A glutamate sits among leucines and an isoleucine on one helix of the target, an HTH cro/C1-type domain-containing protein from Actinomycetes. Facing it is a three-helix minibinder of 80 residues.

Target: MTGEEPTRSALADRIDALFEIVRRPDRQQYSHEEVARACREATGETFSATYLWQLRTGRRDNPTKRHLEALARFFQVPPAYFFDDEQGTEIARELELLGALRDAGVRDAALRAVNLSPEGLGRIRDVIEAIARREARAAAEAEAEAEAEAEAEKGAGRRPDRR

Starting binder: MSISKKEKKKYRKEFRKLFGKFVKALIKLAEAAESGDEDKLKKALADFFSAAQELLEFAEKSGDEDLIIQAKFLIRNAIL

Structure prediction before any mutation:
Amino acid sequence: MTGEEPTRSALADRIDALFEIVRRPDRQQYSHEEVARACREATGETFSATYLWQLRTGRRDNPTKRHLEALARFFQVPPAYFFDDEQGTEIARELELLGALRDAGVRDAALRAVNLSPEGLGRIRDVIEAIARREARAAAEAEAEAEAEAEAEKGAGRRPDRR
Amino acid sequence: MSISKKEKKKYRKEFRKLFGKFVKALIKLAEAAESGDEDKLKKALADFFSAAQELLEFAEKSGDEDLIIQAKFLIRNAIL
Repeated sequence: MTGEEPTRSALADRIDALFEIVRRPDRQQYSHEEVARACREATGETFSATYLWQLRTGRRDNPTKRHLEALARFFQVPPAYFFDDEQGTEIARELELLGALRDAGVRDAALRAVNLSPEGLGRIRDVIEAIARREARAAAEAEAEAEAEAEAEKGAGRRPDRR
Repeated sequence: MSISKKEKKKYRKEFRKLFGKFVKALIKLAEAAESGDEDKLKKALADFFSAAQELLEFAEKSGDEDLIIQAKFLIRNAIL
């Protein structure tokens, strides 16, 4: 694409897609202020709602790596969405498909079906939570193993460097 | 690092297939919801959950943290 289209950049399109697809529990878009606040808290840096709007609309296009990492964290998207061109393009295409399905009412019909099932939302939540618990348990076991190995090496070394 | 790029590409190809299956199951679930056929709805729900689980399990087995996050992201946002 060599055409000179006004203001749109790949970065702006990717940020806009996140706002369009990732919704609050009440299915409204997140406000720029609540996202900007989360990013300020995560980075400890200035990050205004106006700045975020400028990034989303292509009026600014030079965010820091920390800014993009904070955005990825808030929307729970892989950081590769912003930092790896091949994977980021793939995720962007997947988001476009989900958006098209929403616009066609497919997601609304599916959500209604899931809500009619006594087990529907619980099963989705259970699948996601089971994976998360398994990951947290594995991380805790790896951390405990590393601590145990460090303790064993410290004891085996027997280096009394205290007074 | 260099060896993970080739394996990453192979895993991403399979992930695309499983995501396609997941989207197909989502569309069929919506169709079943509109049909009024309870047996069709029960099967479509089961197929949808199975496709979601298969996508997540594949991402986890790959060991690619980005694919795991991607799978969770797509499933979470498919119905909201």

That glutamate is target E94. All structures and binding effects here come from computation, and none was measured in a laboratory. Each candidate changes binder residues in the reference, the best design so far, and is compared with it. Changes carry forward only where stated.

## Candidate 1

Q: What does Q70→R do?

A: It is expected to help, and becomes the reference. On binder helix 3, glutamine hydrogen-bonds to target Q87 and E94. Arginine still lies against target I91 but forms salt bridges with E90 and E94, so its charge probably suits this acidic patch.

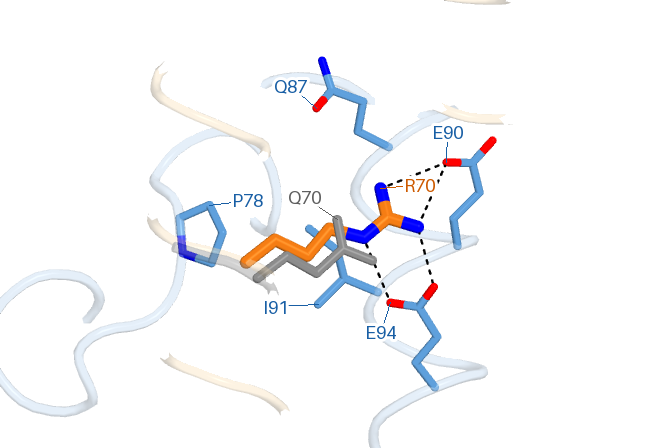
Q70→R near target E90, I91 and E94, with the old side chain gray, the new one orange and target residues blue. The close-ups each come from a single predicted structure, whose polar contacts are dashed; some don't hold up in repeat predictions, and the text doesn't count them.

## Candidate 2

Q: How do F19→R and A30→V fare on helix 1?

A: They bring a large predicted loss. In the reference, F19 touches target E94 and L98, and A30 touches target V106 and A110. The candidate cannot be placed reliably, so its contacts offer no explanation.

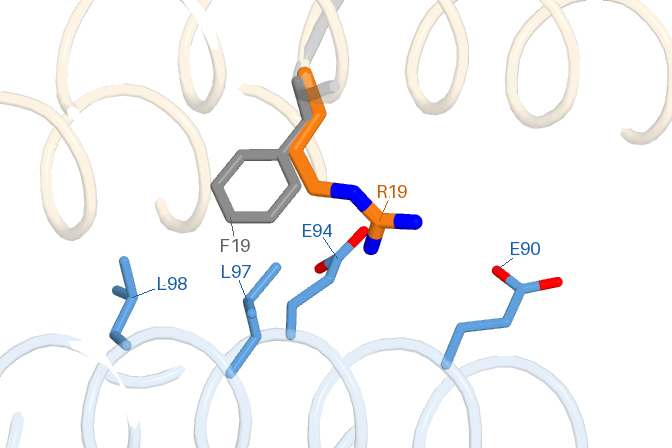
F19→R, overlaid on the reference pose, near target E94, L97 and L98.

## Candidate 3

Q: What about F19→M with L56→E?

A: This is expected to be a much weaker binder. Methionine keeps target E94 but loses L98, while position 56, on helix 2, trades target I131 for a salt bridge with R134. Lost hydrophobic contact at either position may be responsible.

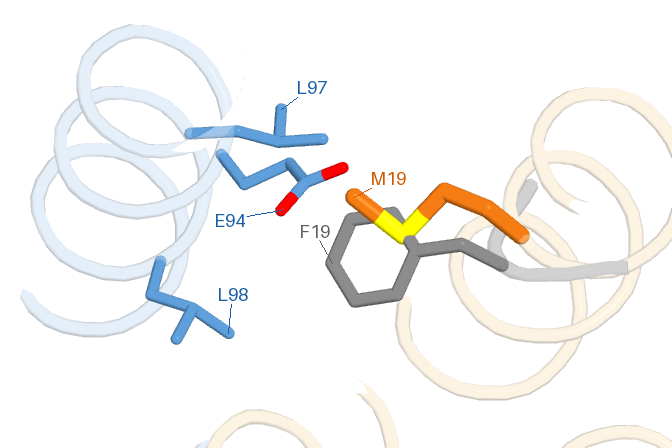
F19→M beside target E94, L97 and L98.

## Candidate 4

Q: What follows from D66→E and A78→I on helix 3?

A: The pair is expected to hurt greatly. Both old residues only graze the target. E66 hydrogen-bonds to the backbone of target A80, and I78 reaches target L98. However, binder L56 loses target I131 and binder F73 loses target L18, perhaps outweighing those additions.

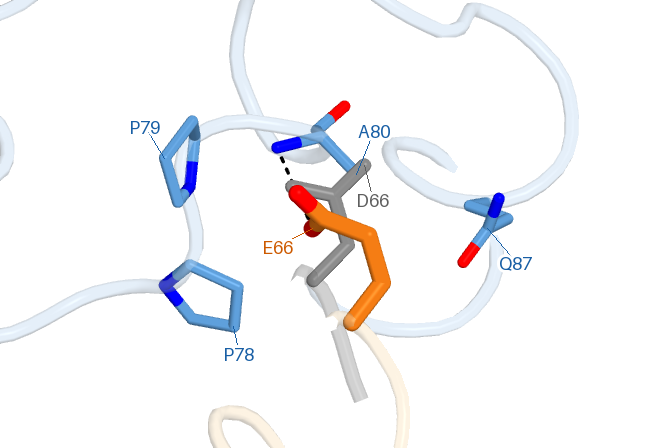
D66→E beside target P78, A80 and Q87.

## Candidate 5

Q: How does K42→E with D66→N compare?

A: It gives a predicted gain, and both changes enter the reference. Asparagine settles against target P78 and A80 and hydrogen-bonds to the latter's backbone, where aspartate hardly makes contact. Position 42 has no lasting contact either way, so N66 seems the likelier cause, though neither change is tested alone.

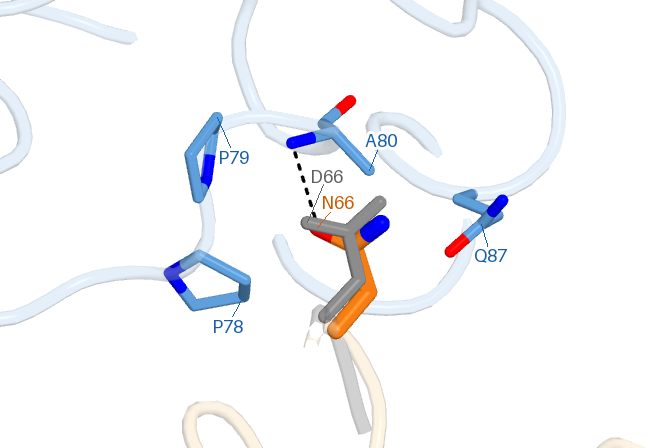
D66→N beside target P78, P79 and A80.

## Candidate 6

Q: What happens with A33→R and R70→H?

A: A large loss is predicted. Position 33 exchanges target A113 for a salt bridge with D108, and the binder shifts. Histidine hydrogen-bonds to target E94 but lacks arginine's salt bridges. Either change could be at fault.

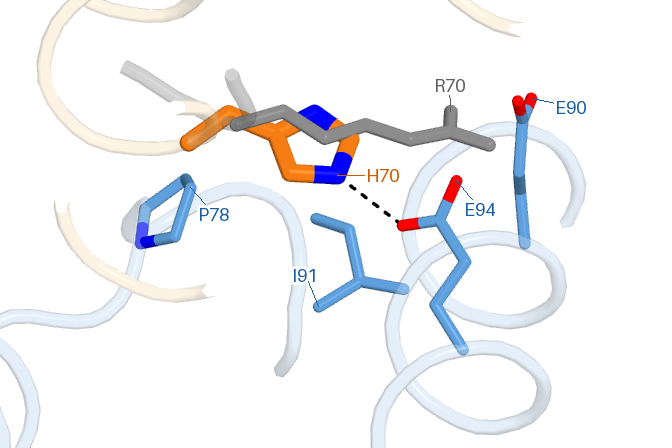
R70→H among target P78, E90, I91 and E94.

## Candidate 7

Q: And R70→E alone?

A: It is expected to hurt. Glutamate still touches target I91 and hydrogen-bonds to Q87, but gives up the salt bridges and puts a negative charge near target E94. Repulsion probably contributes.

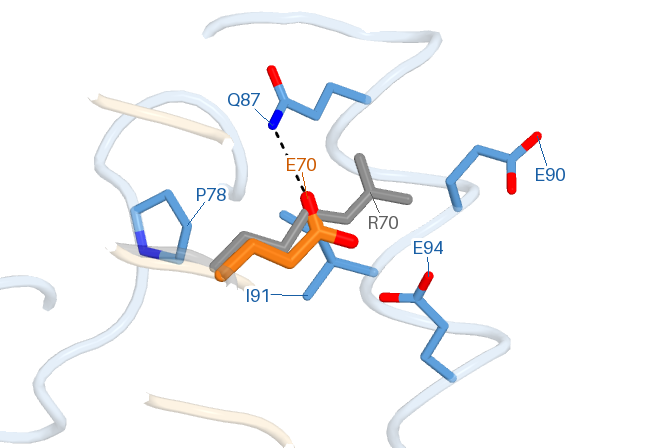
R70→E near target Q87, E90 and E94.

## Candidate 8

Q: What do R12→N and A30→L do on helix 1?

A: The result is expected to be a weaker binder. Asparagine loses arginine's salt bridges to target E86 and E90, and leucine loses alanine's contact with target V106. The binder moves, possibly from the missing charge or the added bulk.

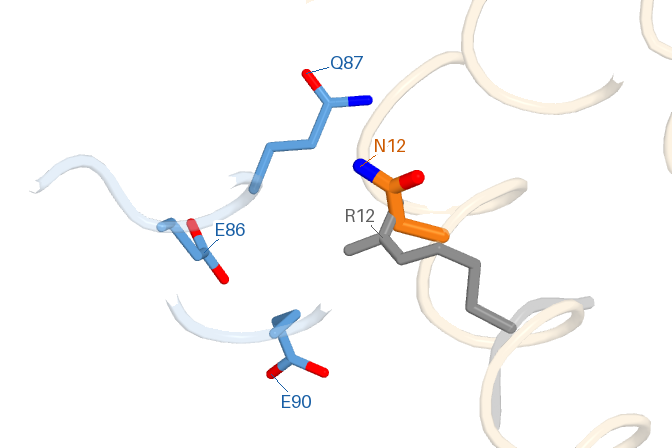
R12→N with target E86, Q87 and E90.

## Candidate 9

Q: Where do E60→D and N66→D lead?

A: Predicted binding stays about level. D66 loses the hydrogen bond to target A80. Position 60, previously without a stable contact, touches target I131 and forms a salt bridge with R134. The effects may cancel.

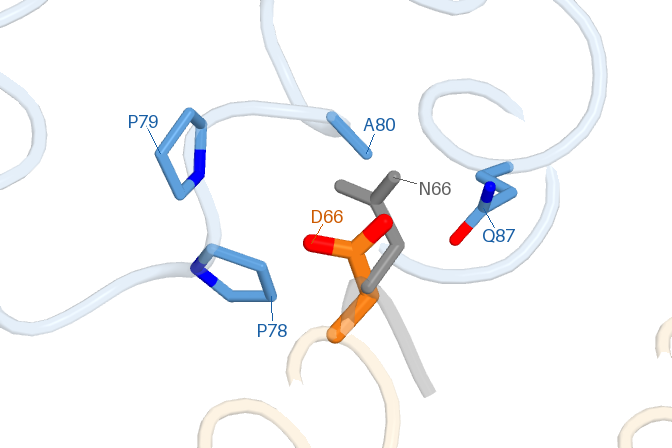
N66→D beside target P78, A80 and Q87.

## Candidate 10

Q: How about R70→I with F73→Q?

A: Together they make a predicted loss. Isoleucine keeps target P78 and I91 but cannot form salt bridges. F73 nestles among target L18, V22, V77 and L95; glutamine retains only V22 and adds a hydrogen bond to the backbone of target F75. Both charge and hydrophobic packing may matter.

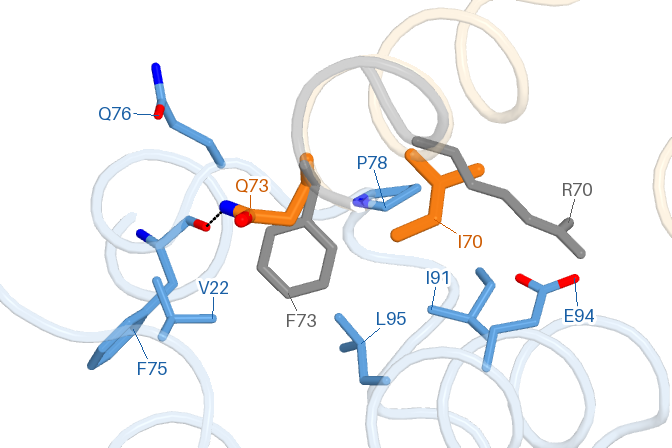
F73→Q and R70→I near target V22, F75, I91 and L95.

## Candidate 11

Q: What is the effect of E34→R and F73→Y?

A: They are expected to hurt badly. R34 stays on target A109 and adds hydrogen bonds to the backbone of A104 and G105. Tyrosine leaves target L18, V22 and V77 for P78 and I91, hydrogen-bonding to E94. Its hydroxyl may fit the hydrophobic pocket poorly, though its effect is not isolated.

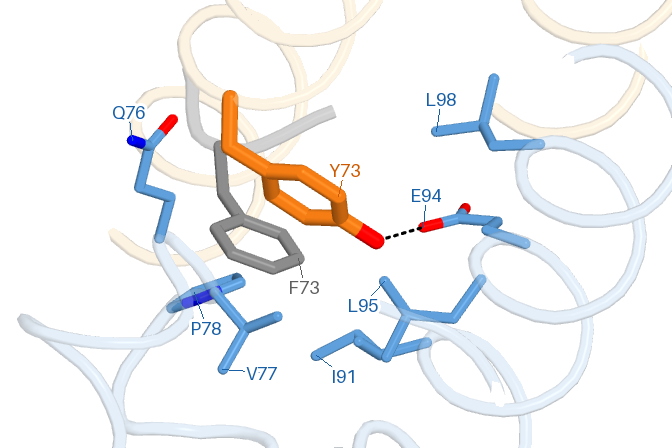
F73→Y among target V77, P78, I91 and E94.

## Candidate 12

Q: Does E60→Q alter anything?

A: Little difference is predicted. Glutamate holds no stable contact in the reference and glutamine only brushes target R134, suggesting a peripheral position.

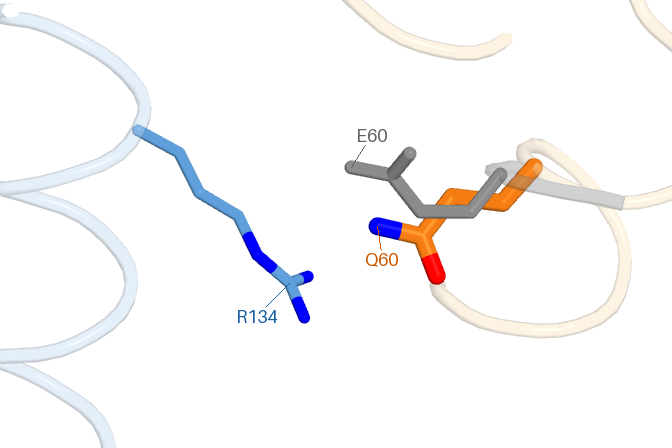
E60→Q near target R134.

## Candidate 13

Q: What comes of K9→R on helix 1?

A: It is expected to be neutral. Arginine forms a salt bridge with target E86, which lysine only skims. The new contact brings no evident benefit, perhaps because the charge is unchanged.

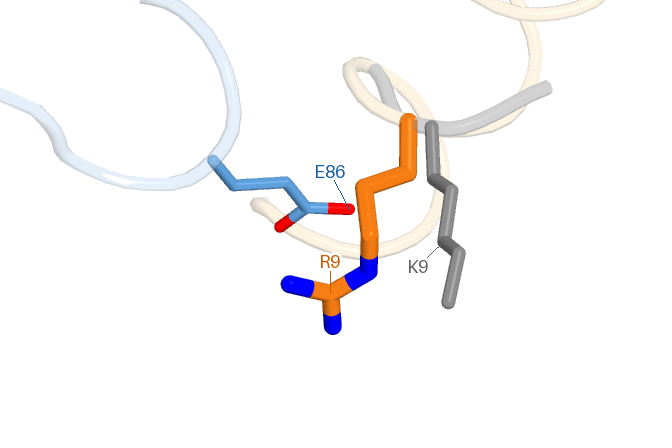
K9→R near target E86.

## Candidate 14

Q: How do R70→W and L80→M perform?

A: Predicted binding is about the same. Tryptophan loses the salt bridges but spreads across target P78, I91, E94 and L95, hydrogen-bonding to E94. The binder's last residue trades target I128 for a backbone hydrogen bond to target R107. These contacts may offset the lost charge.

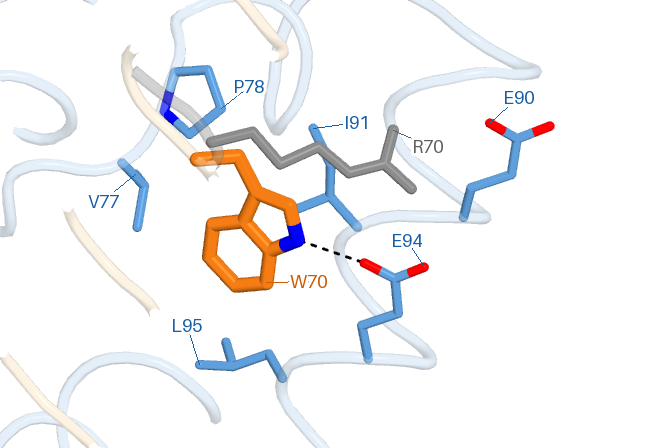
R70→W among target P78, I91, E94 and L95.

## Candidate 15

Q: What about F49→L with N77→F?

A: A much weaker binder is expected. Leucine keeps target R123 and adds I124. F77 touches target V22, as asparagine does, and also I21, L95, L98 and G99. This wider contact does not explain the result.

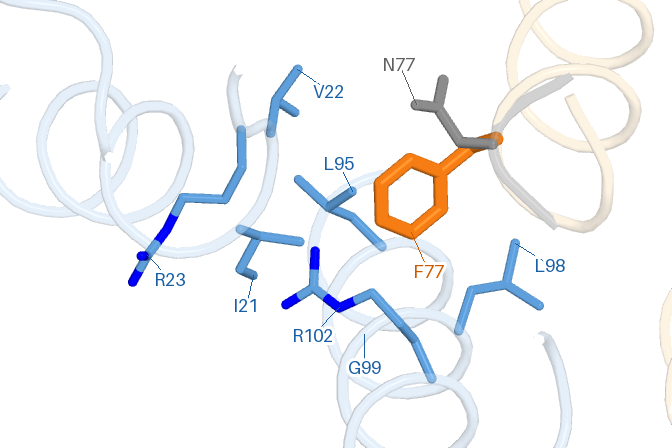
N77→F among target I21, V22, L95 and L98.

## Candidate 16

Q: What do L29→H and L80→E bring?

A: They bring a predicted loss. Histidine gives up leucine's contacts with target A110 and A113, while E80 leaves target I128 and only grazes R27 and R102. The binder shifts, plausibly because hydrophobic contacts are gone.

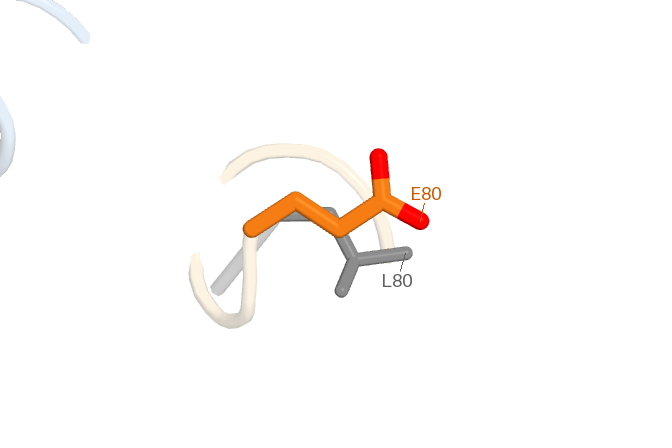
L80→E, with the old binder overlaid on the new pose and no target residue near enough to draw.

## Candidate 17

Q: How does F49→K with L80→Q fare?

A: This is expected to be a stronger binder, and becomes the reference. Position 49 moves from target R123 to V127. Q80 leaves target I128, and its backbone hydrogen-bonds to target R107. M80 makes that bond too, in a neutral candidate, so the bond alone may not explain the gain.

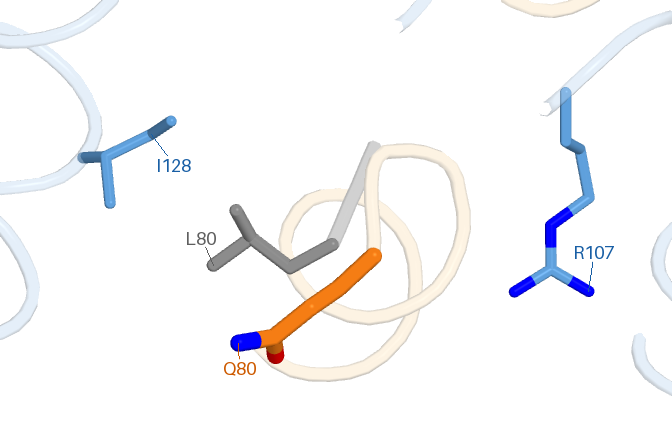
L80→Q with target R107 and I128.

## Candidate 18

Q: What does L74→T do on helix 3?

A: It is expected to hurt. Leucine rests against target E94, whereas threonine just brushes L98. Binder N66 also loses target A80, and binder F73 loses target L18. The shorter, branched side chain may seat this helix less well.

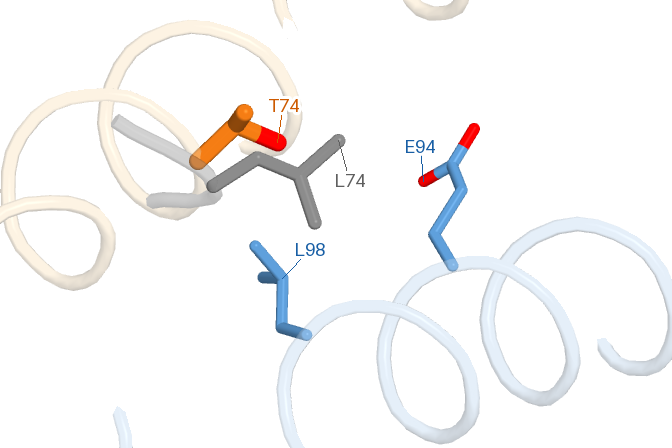
L74→T beside target E94 and L98.

## What the target wants

The best design is candidate 17, carrying K42→E, F49→K, D66→N, Q70→R and L80→Q. It is predicted to bind far better than the start, with a confidently modelled interface.

Final binder: MSISKKEKKKYRKEFRKLFGKFVKALIKLAEAAESGDEDKLEKALADFKSAAQELLEFAEKSGDENLIIRAKFLIRNAIQ

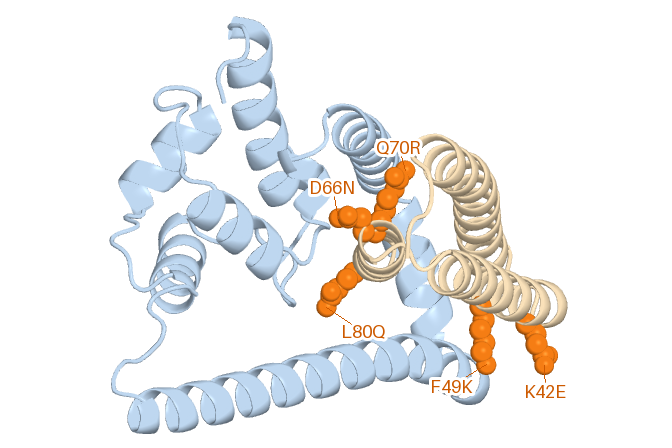
The final complex, with the target pale blue, the binder pale orange and side chains that differ from the start as orange spheres.

The predictions favor a binder whose helix 3 fits around target E94. Single changes support arginine over glutamine or glutamate at binder position 70, facing target E90 and E94, and leucine over threonine at binder position 74. Tryptophan at 70 is tolerated alongside M80.

Paired changes give less certain guidance. In the binder, they favor F73 in the hydrophobic pocket, nonpolar F19, L29 and L56, small A30, and positive R12 facing the acidic patch. Binder N66 is favored together with E42, and K49 together with Q80.

The predictions argue against a negative charge at binder position 70 and, more tentatively, against polar replacements at 29, 56 or 73 and added hydrophobic bulk at 77 or 78, even where these create new contacts.